Mutating a minibinder against a Bacteroidota response regulator domain

Target, a response regulatory domain-containing protein: MTLSSYRVLIVDDNPTFAKALTMLIRSVLGAKLSVLDVATNGKEAIEKALKDERYNVIFMDVNMPEMDGIAATQIINRSLYRDTKIIAVSFLKDINTVKAMLESGAENFLYKDKLTIESIEKVFDISNKFEEKPL

Starting binder, 92 residues in three helices: MSKEEIREKLRKKLKEVRDKSYDLHAEIIVYNIDSKEELEWYLKKFKELIKDAKEIAKEAKKEGFDDDYEEAKFTLEFVKRVYRQILKKAKQ

The target site included a helical stretch with I95, V98, K99, L102 and E103, a loop at G105 to E107, and a strand with N108 and Y111. N77, R82 and the tail from F130 to L135 also belonged to it. Every structure and binding outcome here was predicted by computation, not measured.

Trial 1. F78R strengthened the modelled interaction and became the parent sequence. The starting binder had no reliable placement, whereas R78, in helix 3, hydrogen-bonded to the backbone of target A106. Arginine can donate hydrogen bonds where phenylalanine cannot, which probably helped anchor the helix.

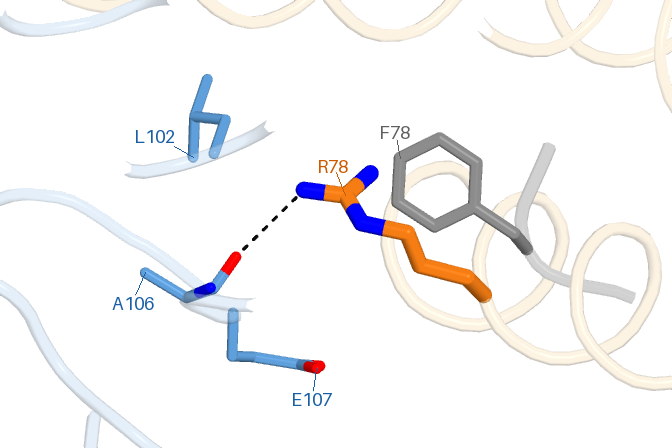
F78R near target L102, A106 and E107, with the old side chain gray, the new one orange and target residues blue. In every panel, a dashed line is a polar contact in that particular model; a bond that most other predictions lack is treated as absent in the text.

Trial 2. Y22V+E27R+R84Q was superior by the score and was kept. In helix 1, V22 retained the tyrosine's packing against target L102 and E103 and added K99, suggesting that a compact hydrophobic residue fitted well. R27 only grazed target I95, as the glutamate had, and Q84 brushed the target's tail.

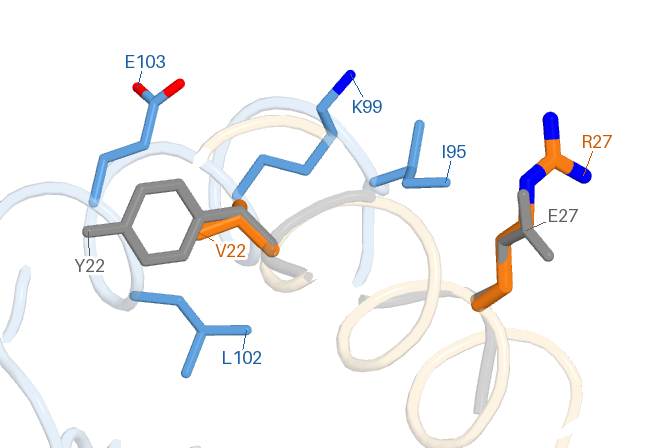
Y22V+E27R with target I95, K99, L102 and E103.

Trial 3. D23A+I29T+R78D made the modelled interaction much weaker and was discarded. No dependable pose remained. The mutations removed D23's salt bridge to target K99, I29's hydrophobic packing on target V98 and Y111, and R78's hydrogen bonds to the target's G105 and A106 backbone. Any of these losses could have mattered.

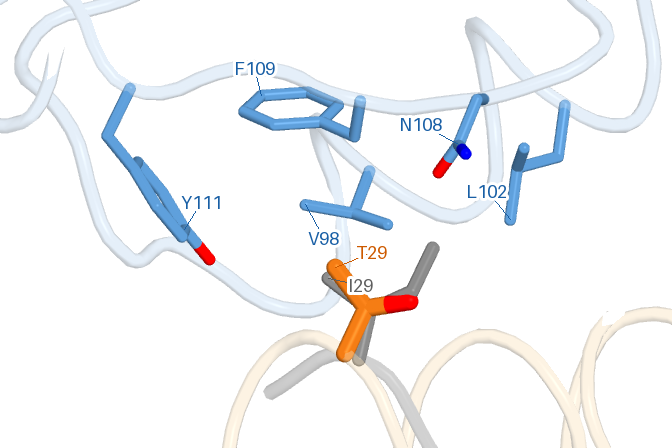
I29T with target V98, L102 and Y111.

Trial 4. K58I+F74Y+E77Q proved superior by the score and became the parent sequence. F74 in helix 3 had rested against target R82, and the tyrosine hydroxyl allowed a hydrogen bond to target N77. That may have helped, since binder positions 58 and 77 made no lasting contact before or after.

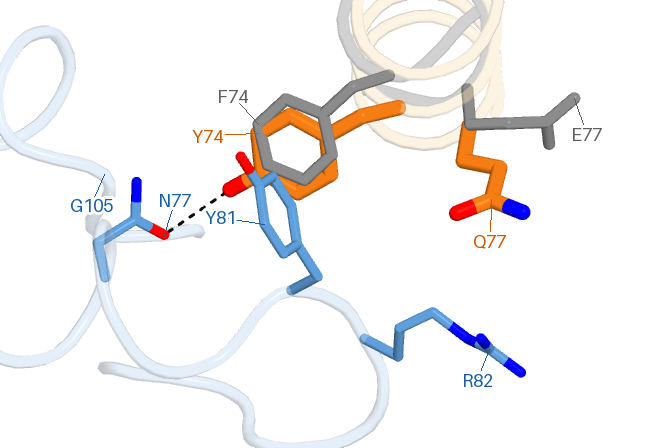
F74Y+E77Q with target N77, Y81 and R82.

Trial 5. With K54R+K80R+K88E, the modelled interaction got stronger, and all three were carried forward. Neither K54 nor K80 had held the target. R54 in helix 2 now packed against target L135, while R80 in helix 3 lay against target F130 and K133 and hydrogen-bonded to the K133 backbone. Arginine's broad, flat end plausibly gripped the tail better, despite E88 approaching the like-charged target D125.

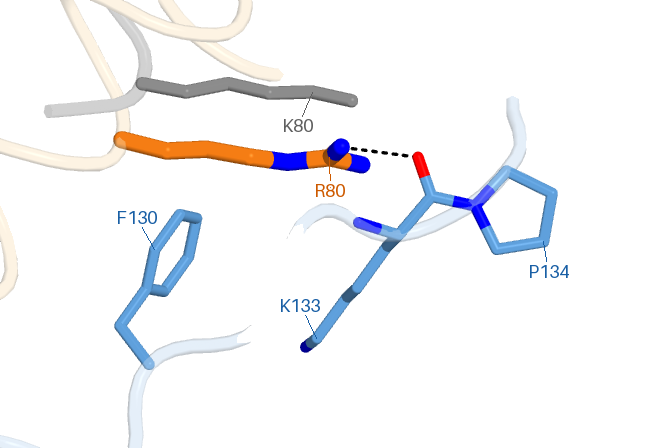
K80R with target F130, K133 and P134.

Trial 6. E8K+R27E+A90Y left the score essentially unchanged, so the parent sequence stayed. Binder positions 8 and 90 had no steady contacts, and position 27 skimmed target I95 with either charge. Its charge therefore seemed unimportant.

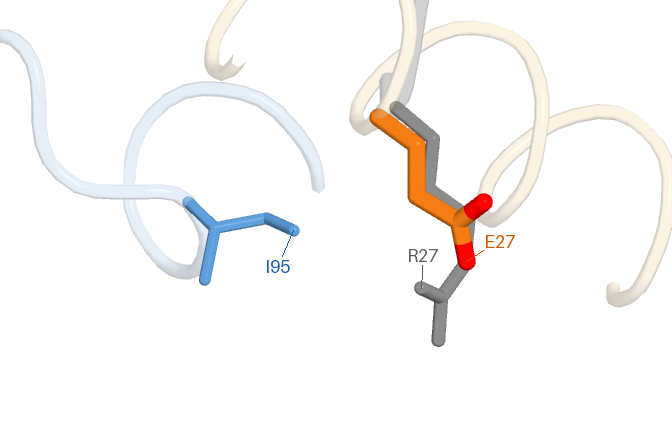
R27E beside target I95.

Trial 7. D66K+E70D+K73Y was level with the parent sequence by the score and was not adopted. Y73 in helix 3 packed against target L135, which the lysine had only grazed. However, binder A57 lost its contact with L135, and Y74 lost its bond to target N77, so gains and losses may have cancelled.

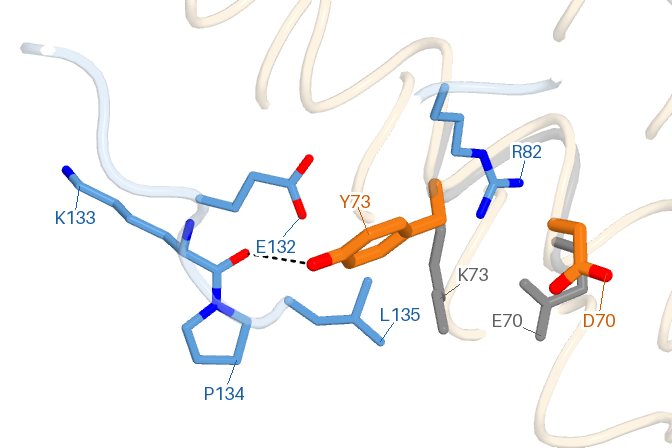
K73Y+E70D with target R82, K133 and L135.

Trial 8. D23Q+Y74R+R80M weakened the modelled interaction and was dropped. None of the new side chains held the target. Neutral Q23 gave up the salt bridge to target K99, R74 lost the contacts with target N77 and R82, and M80 lacked arginine's means of hydrogen-bonding to the tail.

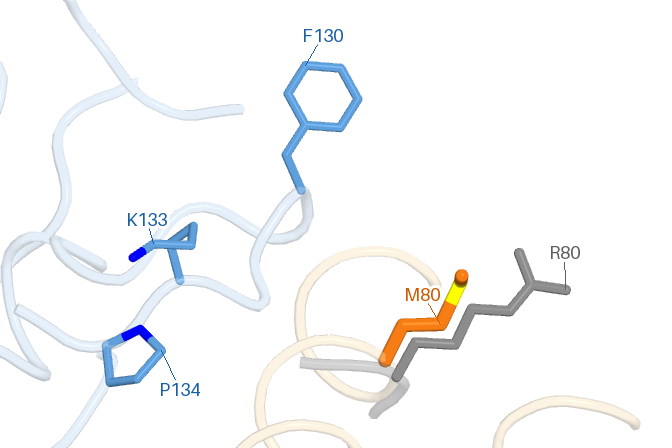
R80M with target F130, K133 and P134.

Trial 9. I29L+L76M+R80G was inferior by the score and was rejected. L29 still met target V98 but no longer Y111, suggesting that side-chain shape mattered as well as hydrophobicity. G80, with no side chain, surrendered nearly all of arginine's hold on the tail. M76's new packing against target E132 apparently did not compensate.

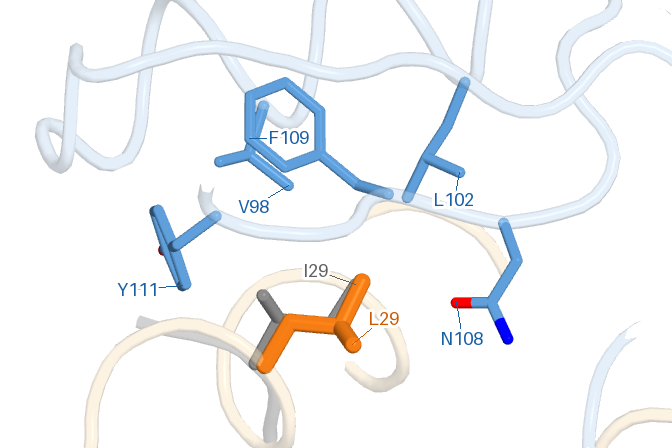
I29L with target V98, L102 and Y111.

Trial 10. V22D+Q77N+Q85E gave a weaker modelled interaction and was not kept. D22 touched only target L102, losing K99 and E103. A carboxylate was probably ill suited to lying between a leucine and a glutamate. Binder positions 77 and 85 remained marginal contacts, and Y74's bond to target N77 disappeared.

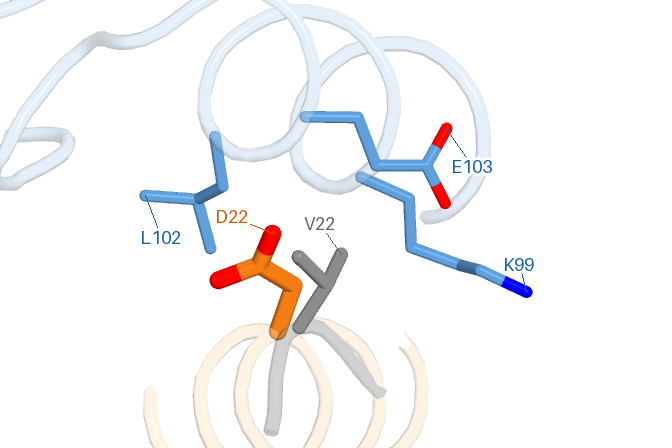
V22D with target K99, L102 and E103.

Trial 11. A26K+A57L+Q85V was far inferior by the score and was discarded. The binder could no longer be placed reliably. A26 in helix 1 had nestled against target V98 and K99, and A57 against target L135. Larger residues may have crowded those surfaces, and K26 would also have brought positive charge near K99.

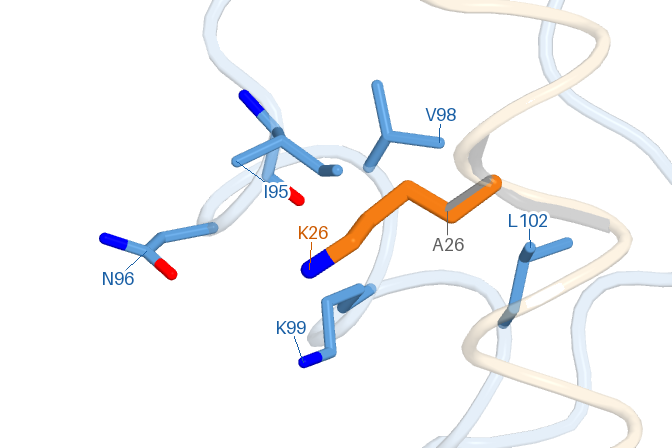
A26K laid onto the earlier design's pose, with target I95, V98, K99 and L102.

Trial 12. D19T+I28V+K45Q came out superior by the score and became the parent sequence. None of the new residues contacted the target steadily. D19 in helix 1 had sat near target E103, so neutral threonine may have relieved repulsion, although binder R18 now approached the like-charged target R82.

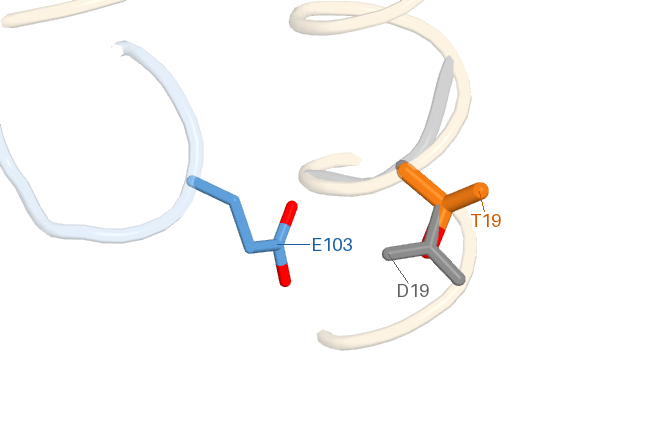
D19T near target E103.

Trial 13. The modelled interaction got weaker with Y74D+R80Q+Q85H, which was set aside. D74 lost the tyrosine's contacts with target N77 and R82, and Q80 let go of the tail. H85 merely traded a hydrogen bond to target N108 for one to E107. The shorter side chains at 74 and 80 were the likelier problem.

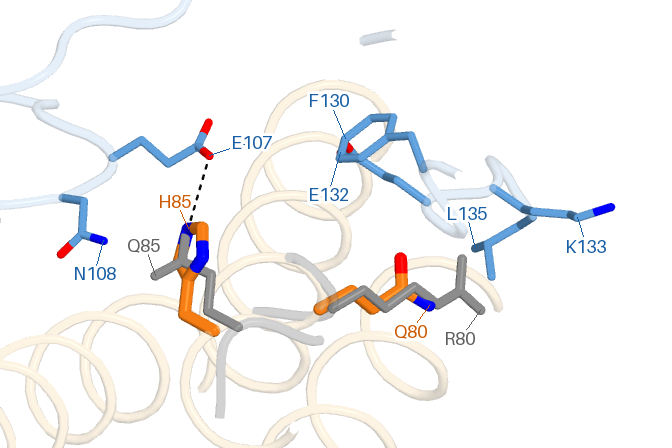
R80Q+Q85H with target E107, N108, F130 and K133.

Trial 14. V22S+A26V+E71D weakened the modelled interaction greatly and was dropped. No trustworthy pose was found. Serine offered less hydrophobic surface at 22, while valine added bulk against target V98 and K99. The shorter D71 in helix 3 may also have failed to reach target R82, the glutamate's salt-bridge partner.

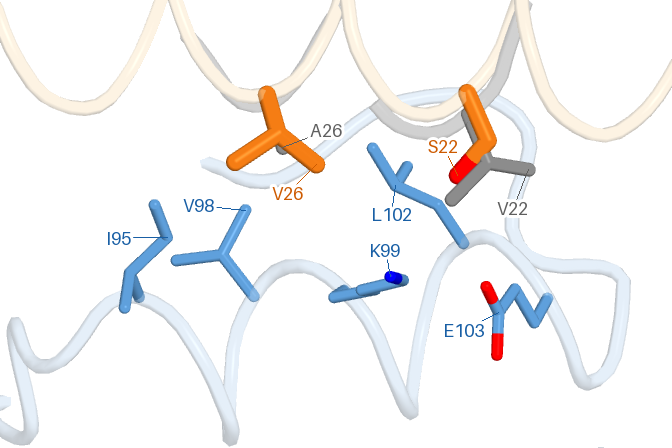
A26V+V22S with target V98, K99, L102 and E103.

Trial 15. H25I+A26V+R80W was far inferior by the score and was rejected. Again the pose was uncertain. H25 in helix 1 had packed against target L102 and N108 and hydrogen-bonded to N108, a bond isoleucine's side chain cannot make. Crowding at 26 and losing R80's grip on the tail were also plausible causes.

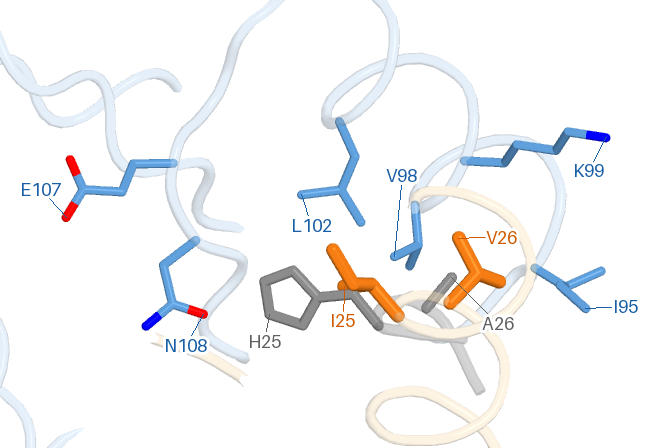
A26V+H25I with target V98, K99, L102 and N108.

Trial 16. E8K+K51E+V79I made no real difference to the score, and the parent sequence was retained. None of these positions, one in each helix, engaged the target before or after. R78 gained a hydrogen bond to the backbone of target L102 without evident benefit.

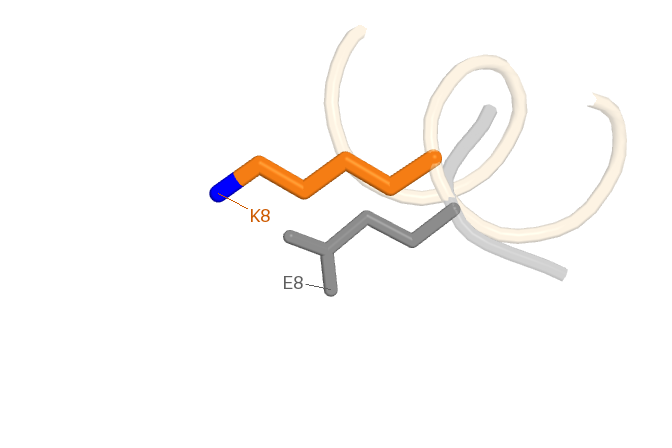
E8K, with no target residue close enough to be drawn.

Trial 17. D23G+A26Q+Q92V left the modelled interaction much weaker and was discarded. Q26 packed against target I95, V98 and K99 and bonded to the I95 backbone, but G23 lost the K99 salt bridge and V22 also slipped off K99. The extra bulk may have shifted helix 1, which glycine could also destabilize. V92 lost only faint contacts.

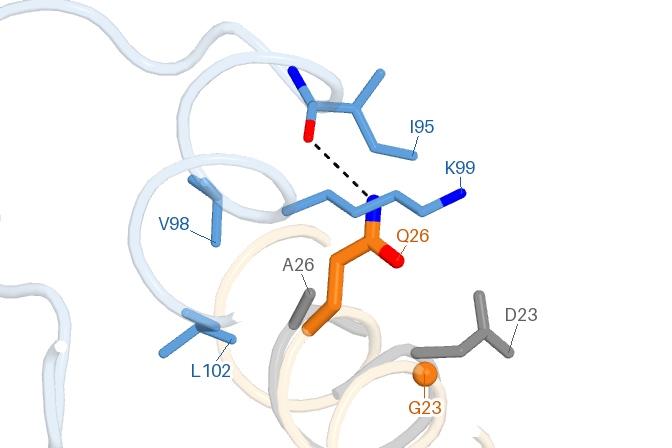
A26Q+D23G with target I95, V98, K99 and L102.

Trial 18. R54E+E71L+R78I was far inferior by the score and was not kept. E54 left target L135, L71 could not form the salt bridge to target R82, and I78 lost contact with target G105 and A106. Hydrophobic residues at 71 and 78 apparently could not replace those polar anchors.

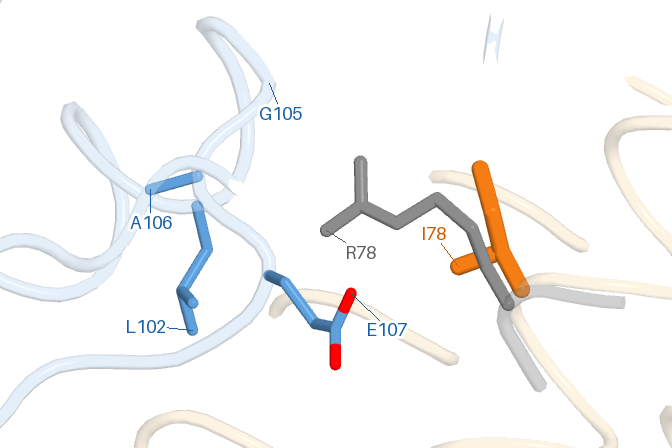
R78I with target L102, G105, A106 and E107.

The best design was the parent sequence from trial 12, far superior to the start by the score and with a confidently predicted interface: MSKEEIREKLRKKLKEVRTKSVDLHARVIVYNIDSKEELEWYLKQFKELIKDAREIAIEAKKEGFDDDYEEAKYTLQRVRRVYQQILEKAKQ

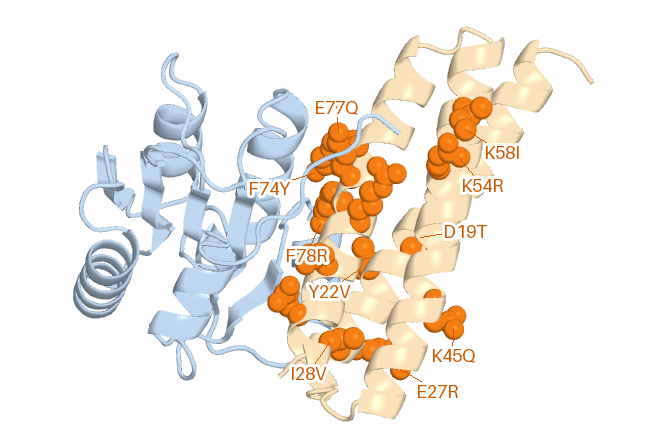
The final complex, with the target pale blue, the binder pale orange and side chains that differ from the start as orange spheres.

Only F78R was tested alone, so the other preferences were inferred from combined mutations. In binder helix 1, the predictions favored compact hydrophobic packing: V22 against target K99, L102 and E103, a small A26 against V98 and K99, and I29 against V98 and Y111. Binder V30 and Y31 covered target I95. D23 supplied an acid for target K99, and H25 a hydrogen bond to target N108.

Elsewhere, the predictions favored long, polar side chains. Binder R78 bonded to the target's A106 backbone, E71 paired with target R82, and the aromatic Y74 met target N77 and R82. Binder R81 formed salt bridges with target E107 and E132, while R80 and R54 held the tail.

The predictions argued against enlarging binder position 26, placing acids at 19 or 22 near target E103, removing the charge at 23, shortening or neutralizing E71, and replacing Y74, R78 or R80.